# Editing a minibinder against a Notoacmeibacter response regulator

The target is a response regulator from Notoacmeibacter, or possibly one domain of it.

Target sequence: MMTFLFKNILIVEDEMLIAMDAEESLESAGHGVVKVARTVSEALSILREQVVDAALLDFNLPDGTSIPIARWLEEHGVPYAIVTSQSPRHLFRENLPRSPIYQKPSDYAAIAQDLARAA

Starting binder: MMSEKELEKKLKELKEKHKGKLSSVLLELFELAVENGAVEKFKEFLNSPGAYEIIKEAAKNGNVEEFFKEIFQ

In silico complex, binder last:
Amino acid sequence: MMTFLFKNILIVEDEMLIAMDAEESLESAGHGVVKVARTVSEALSILREQVVDAALLDFNLPDGTSIPIARWLEEHGVPYAIVTSQSPRHLFRENLPRSPIYQKPSDYAAIAQDLARAA
Amino acid sequence: MMSEKELEKKLKELKEKHKGKLSSVLLELFELAVENGAVEKFKEFLNSPGAYEIIKEAAKNGNVEEFFKEIFQ
Repeated sequence: MMTFLFKNILIVEDEMLIAMDAEESLESAGHGVVKVARTVSEALSILREQVVDAALLDFNLPDGTSIPIARWLEEHGVPYAIVTSQSPRHLFRENLPRSPIYQKPSDYAAIAQDLARAA
Repeated sequence: MMSEKELEKKLKELKEKHKGKLSSVLLELFELAVENGAVEKFKEFLNSPGAYEIIKEAAKNGNVEEFFKEIFQ
């Protein structure tokens, strides 16, 4: 059975070891990672310049929350998930996008698979 | 900032989990930093802008010792 694979995943994560774990997990599962962004502004710049077919977003970044990134992705029909160290209860009160929310530590390949199934 | 021991543990765990080029290069750079008394510089490198891309270039080119000398010496 063939599994749908994303070719241009954007990872938005400011901790280098977590970003490396995510990229290597996704690539081991057969997905492509186009870029790793560490800030909201970097992520938005990448989204304007490169093709992205899925995104995995940390919620808290050095320059704000990932909400502006999530809004952009929703407007452009790009599937995404939020992966956070915070309790989902706290994120619910922040008027979060309707994306899936996963709590760290997380299995990034499994998240990508979930996104592929829902798309 | 993580202690040297905590960092060693995390890097070894990452290497064992993935056995990938990136995690292997990062562990090798850490080991070189330990051998050369440069662990504090290695920690600063991990937090620096562009560090991730530098690790990816080192993994692509296979010149880990050369990158170590350019970055930490």

Every structure and outcome here is a computed prediction, and none has been measured in an experiment.

1. What does P49L do to the binder? The mutant is predicted to bind much more weakly than the starting design. P49 sits in a loop and only grazes target R38, yet with leucine there the complex cannot be modelled reliably. So faint a contact does not explain a loss this large, and the edit is dropped.

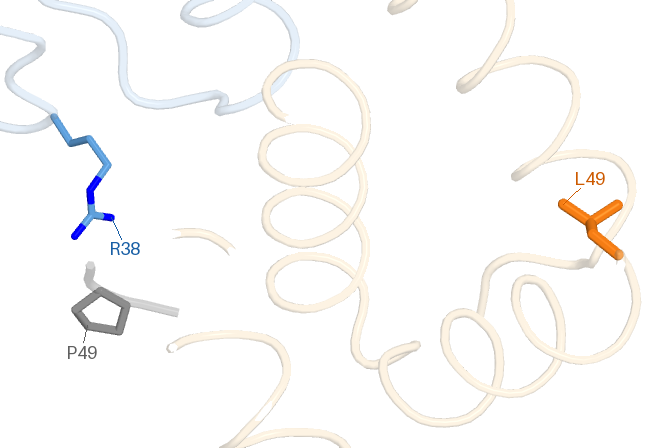
P49L laid onto the earlier design's pose near target R38, with the old side chain in gray, the new one in orange and target residues in blue. Each close-up shows one of several predicted models, with close polar atoms joined by dashes; the discussion ignores those that don't recur across predictions.

2. How does E70I, in the binder's fifth helix, fare? Predicted binding is tighter, and this mutant becomes the best design so far. Neither glutamate nor isoleucine makes lasting contact with the target, though binder L22 now leans against target E23. The benefit is probably indirect, perhaps coming through the binder's fold or the removal of a negative charge.

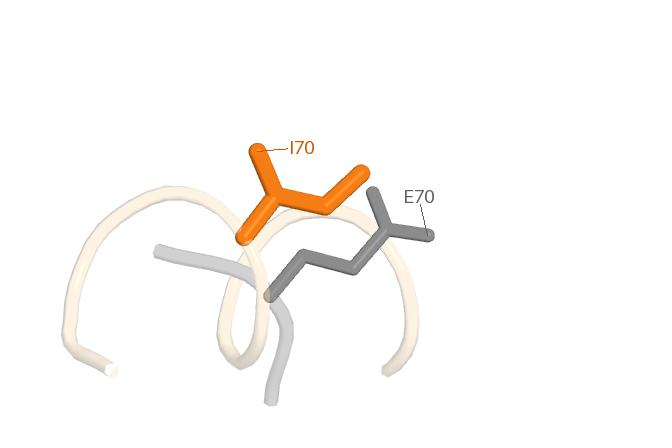
E70I, with no target residue close enough to be drawn.

3. Does L11M, in the first helix, make a difference? Predicted binding is about the same. Methionine rests against target L17 just as leucine does, which suggests that either flexible, greasy side chain can cover this spot. The design keeps L11.

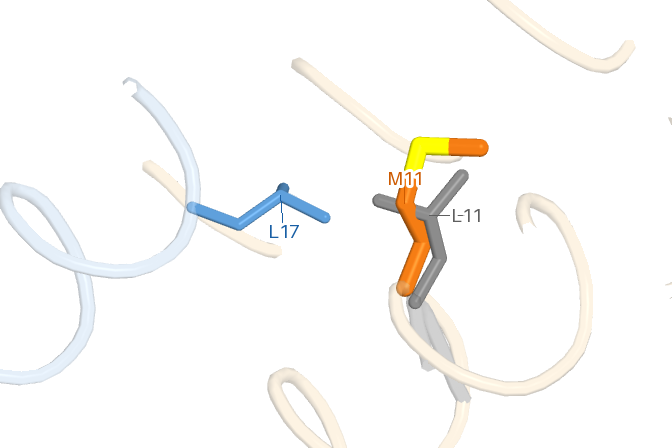
L11M beside target L17.

4. What happens with S23K, in the second helix? This mutant is predicted to bind much more weakly and is set aside. Binder S23 hydrogen bonds to target E24 through both its backbone and its hydroxyl, while the lysine version has no dependable binding geometry. A positive charge looks attractive beside a glutamate, but a long side chain probably cannot reproduce the close fit of serine.

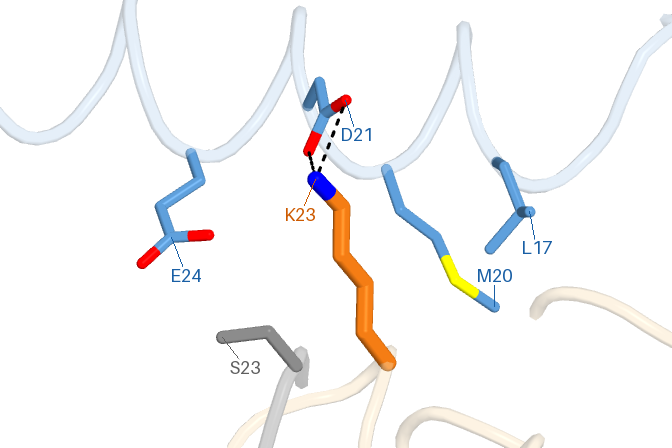
S23K with target L17, M20, D21 and E24.

5. And P49E, back in the loop? Predicted binding is essentially unchanged, so P49 stays. Glutamate brushes target R38 as lightly as proline does, with no salt bridge despite the opposite charges. Proline is evidently not essential here, so the result with leucine seems to reflect the particular replacement.

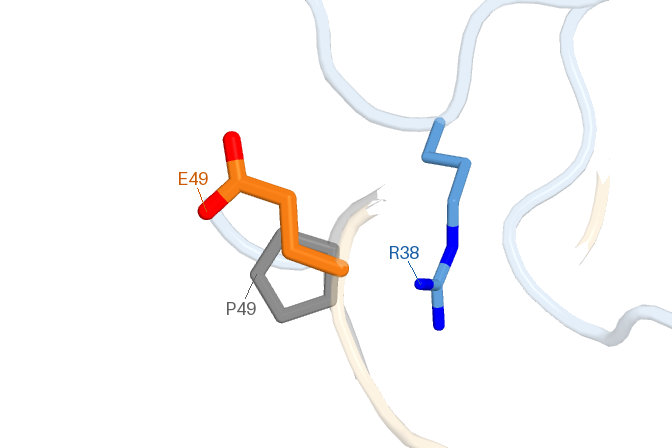
P49E beside target R38.

6. What comes of E53D, in the fourth helix? The mutant is predicted to bind much more tightly and takes over as the best design so far. Aspartate keeps the negative charge on a shorter side chain and, like glutamate, only skims target K35. Elsewhere, binder K17 settles against target D21, while binder H18 loses its packing against that residue and its hydrogen bond to the D21 backbone. These small shifts do not account for the size of the gain.

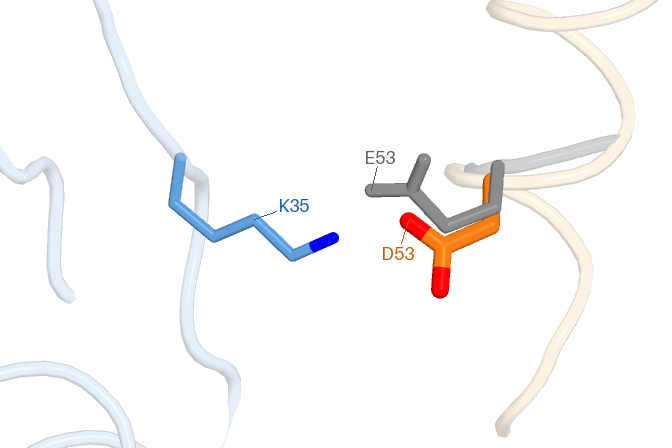
E53D beside target K35.

7. How do L11M, H18R and L26F work together? They are predicted to weaken binding greatly, and none is kept. In the best design so far, L11 meets target L17, H18 hydrogen bonds to target D21 and lies along E24 and S25, and L26 covers target M16 and M20. The mutant has no trustworthy pose. Since L11M was tolerated alone, suspicion falls on the larger side chains at 18 and 26, without singling out either.

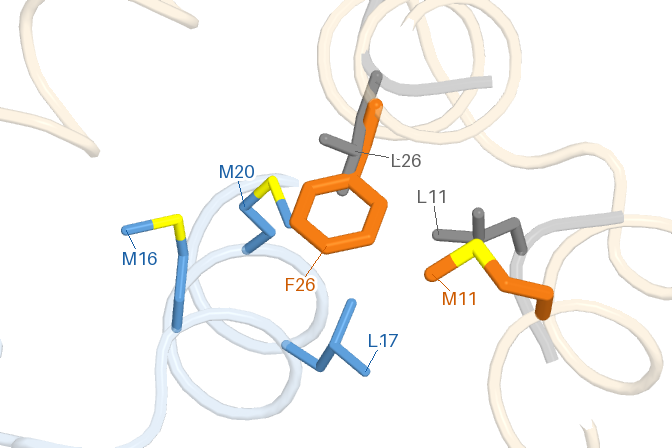
L26F and L11M with target M16, L17 and M20.

8. What about S23Q, L46M and Y52N? Predicted binding is far weaker, and the trio is discarded. The edits replace the serine that holds target E24, a third-helix leucine against target M16, and a fourth-helix tyrosine that spans target M16, A19, M20 and V36 while hydrogen bonding to E23. No clear arrangement emerges for the mutant. Asparagine is too small to cover what the ring does, but any of the edits could contribute.

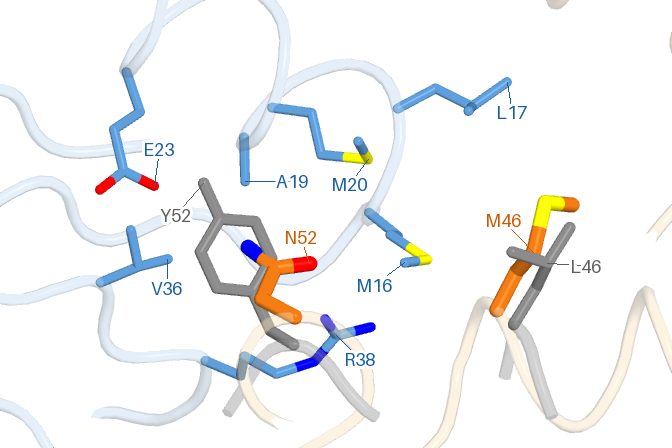
Y52N and L46M with target M16, L17, A19, M20, E23, V36 and R38.

9. Where do H18E, S23R and A51Y lead? This mutant is also expected to bind much more weakly, so it goes no further. Its placement on the target is uncertain. H18E brings a negative charge toward target D21 and E24, S23R removes the hydroxyl that bonds to E24, and A51Y adds a large ring where alanine just reaches target M16. Repulsion and crowding are both plausible, and their effects cannot be separated.

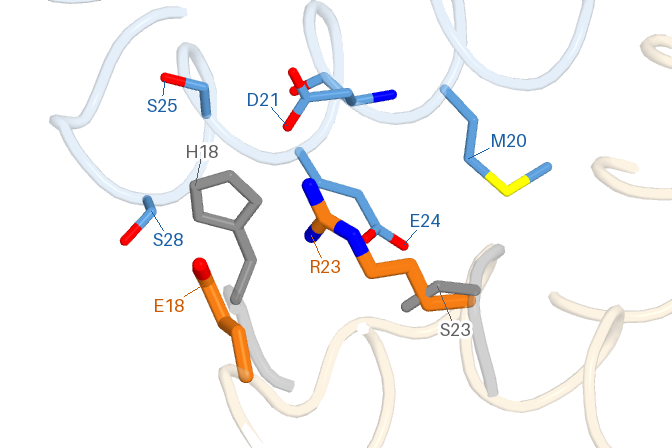
S23R and H18E laid onto the earlier design's pose, with target M20, D21, E24, S25 and S28.

10. What is the effect of L22K, in the second helix? Predicted binding becomes much weaker, and L22 stays. Leucine nestles against target M20 and E23. Lysine keeps the backbone hydrogen bond to target E24 but lies along that residue instead, and binder L14 loses touch with target M20 and D21 as the interface shifts. A charged side chain seems a poor substitute for a compact hydrophobic one beside the methionine.

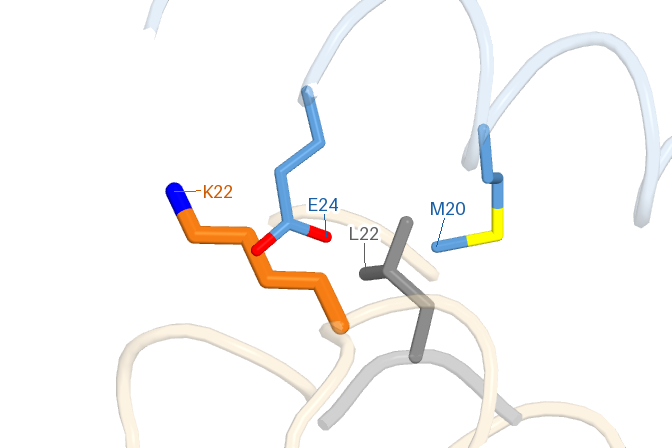
L22K with target M20 and E24, the old binder laid onto the new pose.

11. How does the binder take N47K, Y52T and I55V? The combination is predicted to bind far more weakly and is left behind. K47, in the third helix, gains a backbone hydrogen bond to target R38, and V55 still reaches target M16 and M20 as isoleucine does. T52, however, touches only M20, giving up the tyrosine's contacts with target M16, A19 and V36 and its hydrogen bond to E23. That makes Y52T the likeliest cause, though it is not tested alone.

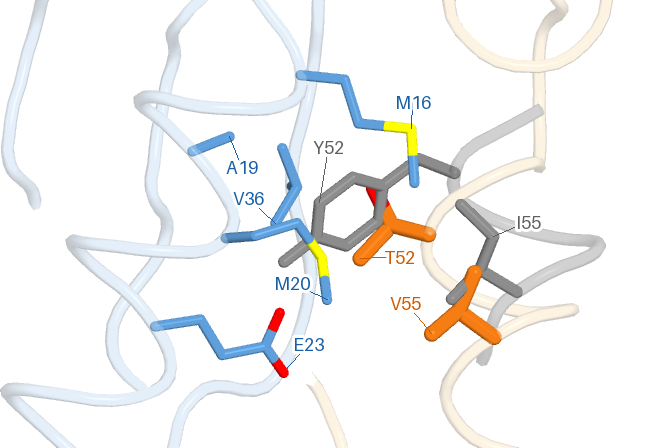
Y52T and I55V with target M16, A19, M20, E23 and V36.

12. What does L22F change? The prediction is for much weaker binding, so leucine is retained. Phenylalanine preserves the contact with target M20 and the backbone hydrogen bond to E24, but its side chain meets E24 in place of E23, and binder K17 no longer rests against target D21. These modest changes explain little. Taken with L22K, the result suggests that leucine's shape matters as well as its greasiness.

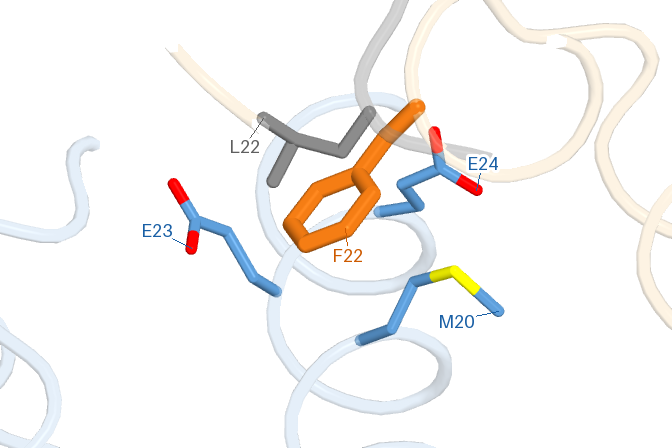
L22F with target M20, E23 and E24.

13. What follows from L14E, G20Y and S23M? The mutant is predicted to bind much more weakly, and the edits are abandoned. No convincing complex is modelled. L14E puts an acid where a first-helix leucine meets target M20 and the acidic D21, G20Y enlarges a loop glycine at the edge of target E24, and S23M removes the hydroxyl that holds E24. Each is a reasonable suspect.

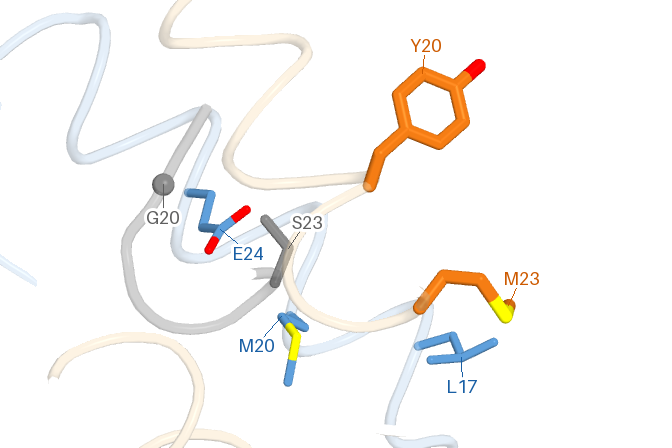
S23M and G20Y laid onto the earlier design's pose, with target L17, M20 and E24.

14. What does I55V do on its own? Predicted binding hardly moves, and I55 stays for now. The shorter valine keeps target M16 but loses M20, while binder A51 closes in on M16 and binder Y52 gains a hydrogen bond to the backbone of target A19. The neighbours appear to compensate, which points to Y52T or N47K as the trouble in mutant 11.

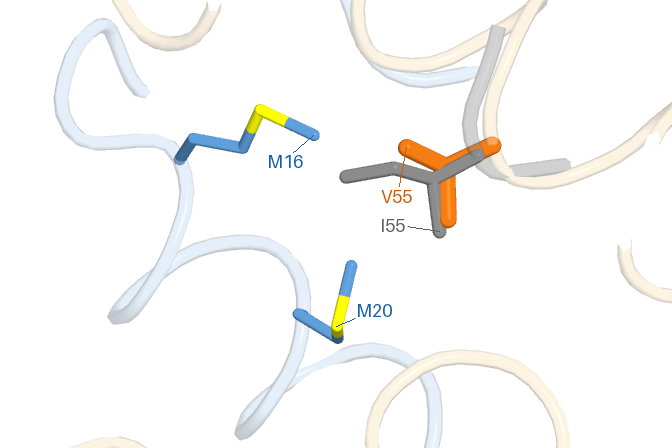
I55V with target M16 and M20.

15. How about E35K, in the binder's second helix? It is predicted to make binding much weaker and is not adopted. Neither side chain has a stable contact with the target, yet the interface shifts as it does with L22K: binder L14 leaves target M20 and D21, and binder H18 and L26 move onto target L17. The charge reversal may disturb the binder's own helices, but no direct contact explains it.

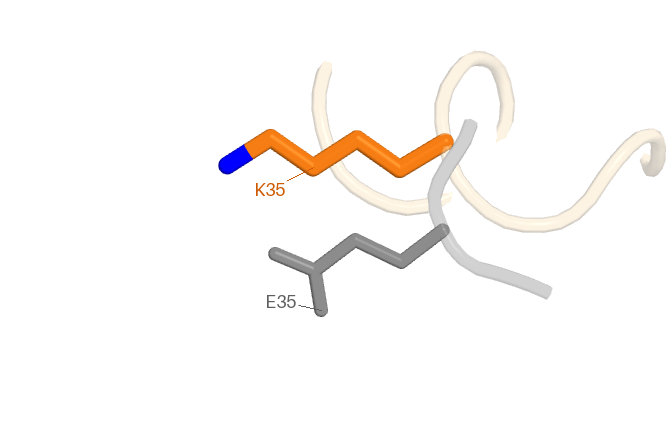
E35K, with the old binder laid onto the new pose and no target residue close enough to be drawn.

16. What happens when M1S, A51G and I55V are combined? This mutant is predicted to bind more tightly, and all three edits enter the best design so far. Position 1 stays clear of the target, G51 grazes target M16 as alanine does, and V55 keeps target M20 while losing M16. New hydrogen bonds link the backbone of binder N47 to target R38, and binder Y52 to the backbone of target A19. Smaller side chains may let this region settle closer, but no edit earns the credit individually, and I55V alone was neutral.

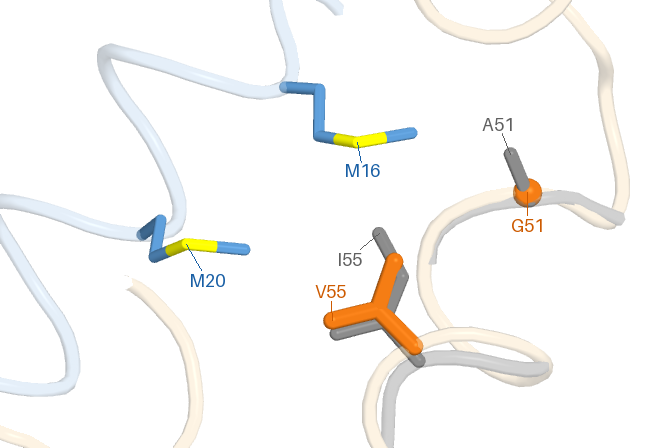
I55V and A51G with target M16 and M20.

17. How does S23F compare? Predicted binding is weaker, so serine remains. The ring spreads over target M20, D21 and E24, but the serine's hydrogen bonds to E24 disappear, as does the one from the backbone of binder L22. The added packing apparently cannot make up for that polar grip.

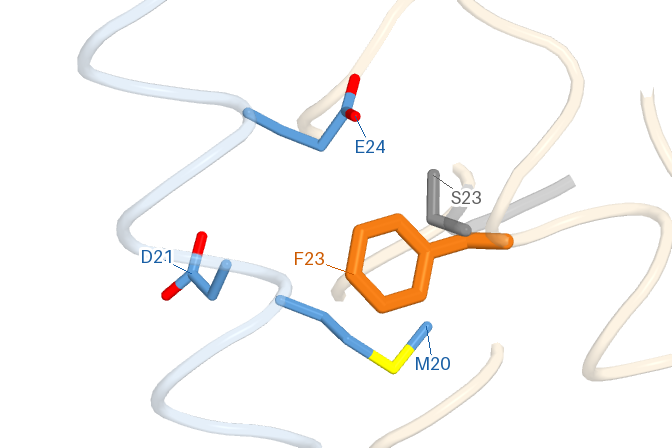
S23F with target M20, D21 and E24.

18. What does G20E do in the loop after the first helix? The mutant is predicted to bind far more weakly, and glycine is kept. Glutamate presses against target E24, which glycine only brushes, and binder L22 loses both its backbone hydrogen bond to E24 and its contact with target E23. Like charges may repel here, or the turn may need a backbone shape that glycine adopts easily.

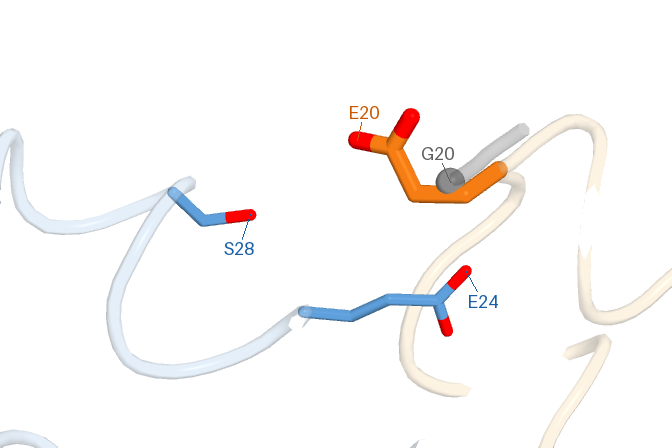
G20E with target E24 and S28.

19. What is the result of H18Q, L22K and Y52L? Much weaker binding is predicted, and the best design so far stands. The edits replace the histidine along target E24 and S25, the leucine against target M20, E23 and E24, and the tyrosine that hydrogen bonds to target A19 and E23. The mutant cannot be placed with any certainty. L22K was already damaging alone, so this says little about the other two edits.

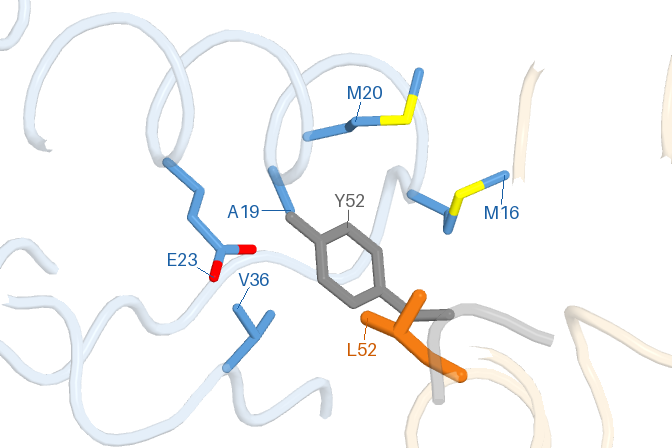
Y52L with target M16, A19, M20, E23 and V36.

The best design overall is mutant 16, which carries M1S, A51G, E53D, I55V and E70I. It is predicted to bind much more tightly than the starting design, and its interface is modelled with confidence.

Final binder: SMSEKELEKKLKELKEKHKGKLSSVLLELFELAVENGAVEKFKEFLNSPGGYDIVKEAAKNGNVEEFFKIIFQ

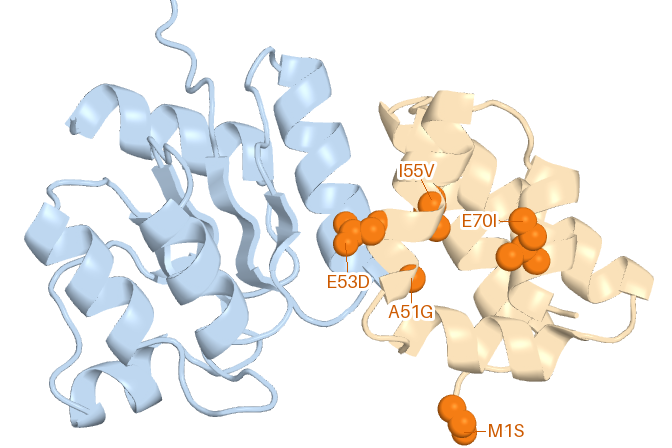
The whole final complex, with the target in pale blue, the binder in pale orange and the side chains that differ from the start as orange spheres.

What does this target want from a binder? The predictions favor hydrophobic cover for the target helix that displays M16, L17 and M20. In the final design this comes from binder L11, L14, L22, L26, V55 and Y52. Position 11 accepts leucine or methionine and position 55 isoleucine or valine, while position 22 prefers leucine to either lysine or phenylalanine. Tyrosine suits position 52 by combining broad packing with hydrogen bonds, although it was only replaced alongside other edits.

Around that patch, the predictions favor precisely placed polar groups. Target E24 is held by the hydroxyl of binder S23 and the backbones of L22 and S23, with G20 and H18 alongside. Binder K17 and K56 form salt bridges with target D21 and E23, binder D53 forms one with target K35, and the backbone of binder N47 bonds to target R38.

The changes to avoid, on these predictions, are large side chains at binder position 23, glutamate at 20, leucine at 49 and lysine at 35. Adding a positive charge is no sure gain, even against this acidic helix. The favored designs keep the residues that hold target E24, along with Y52, and make their edits at the rim of the interface or away from it.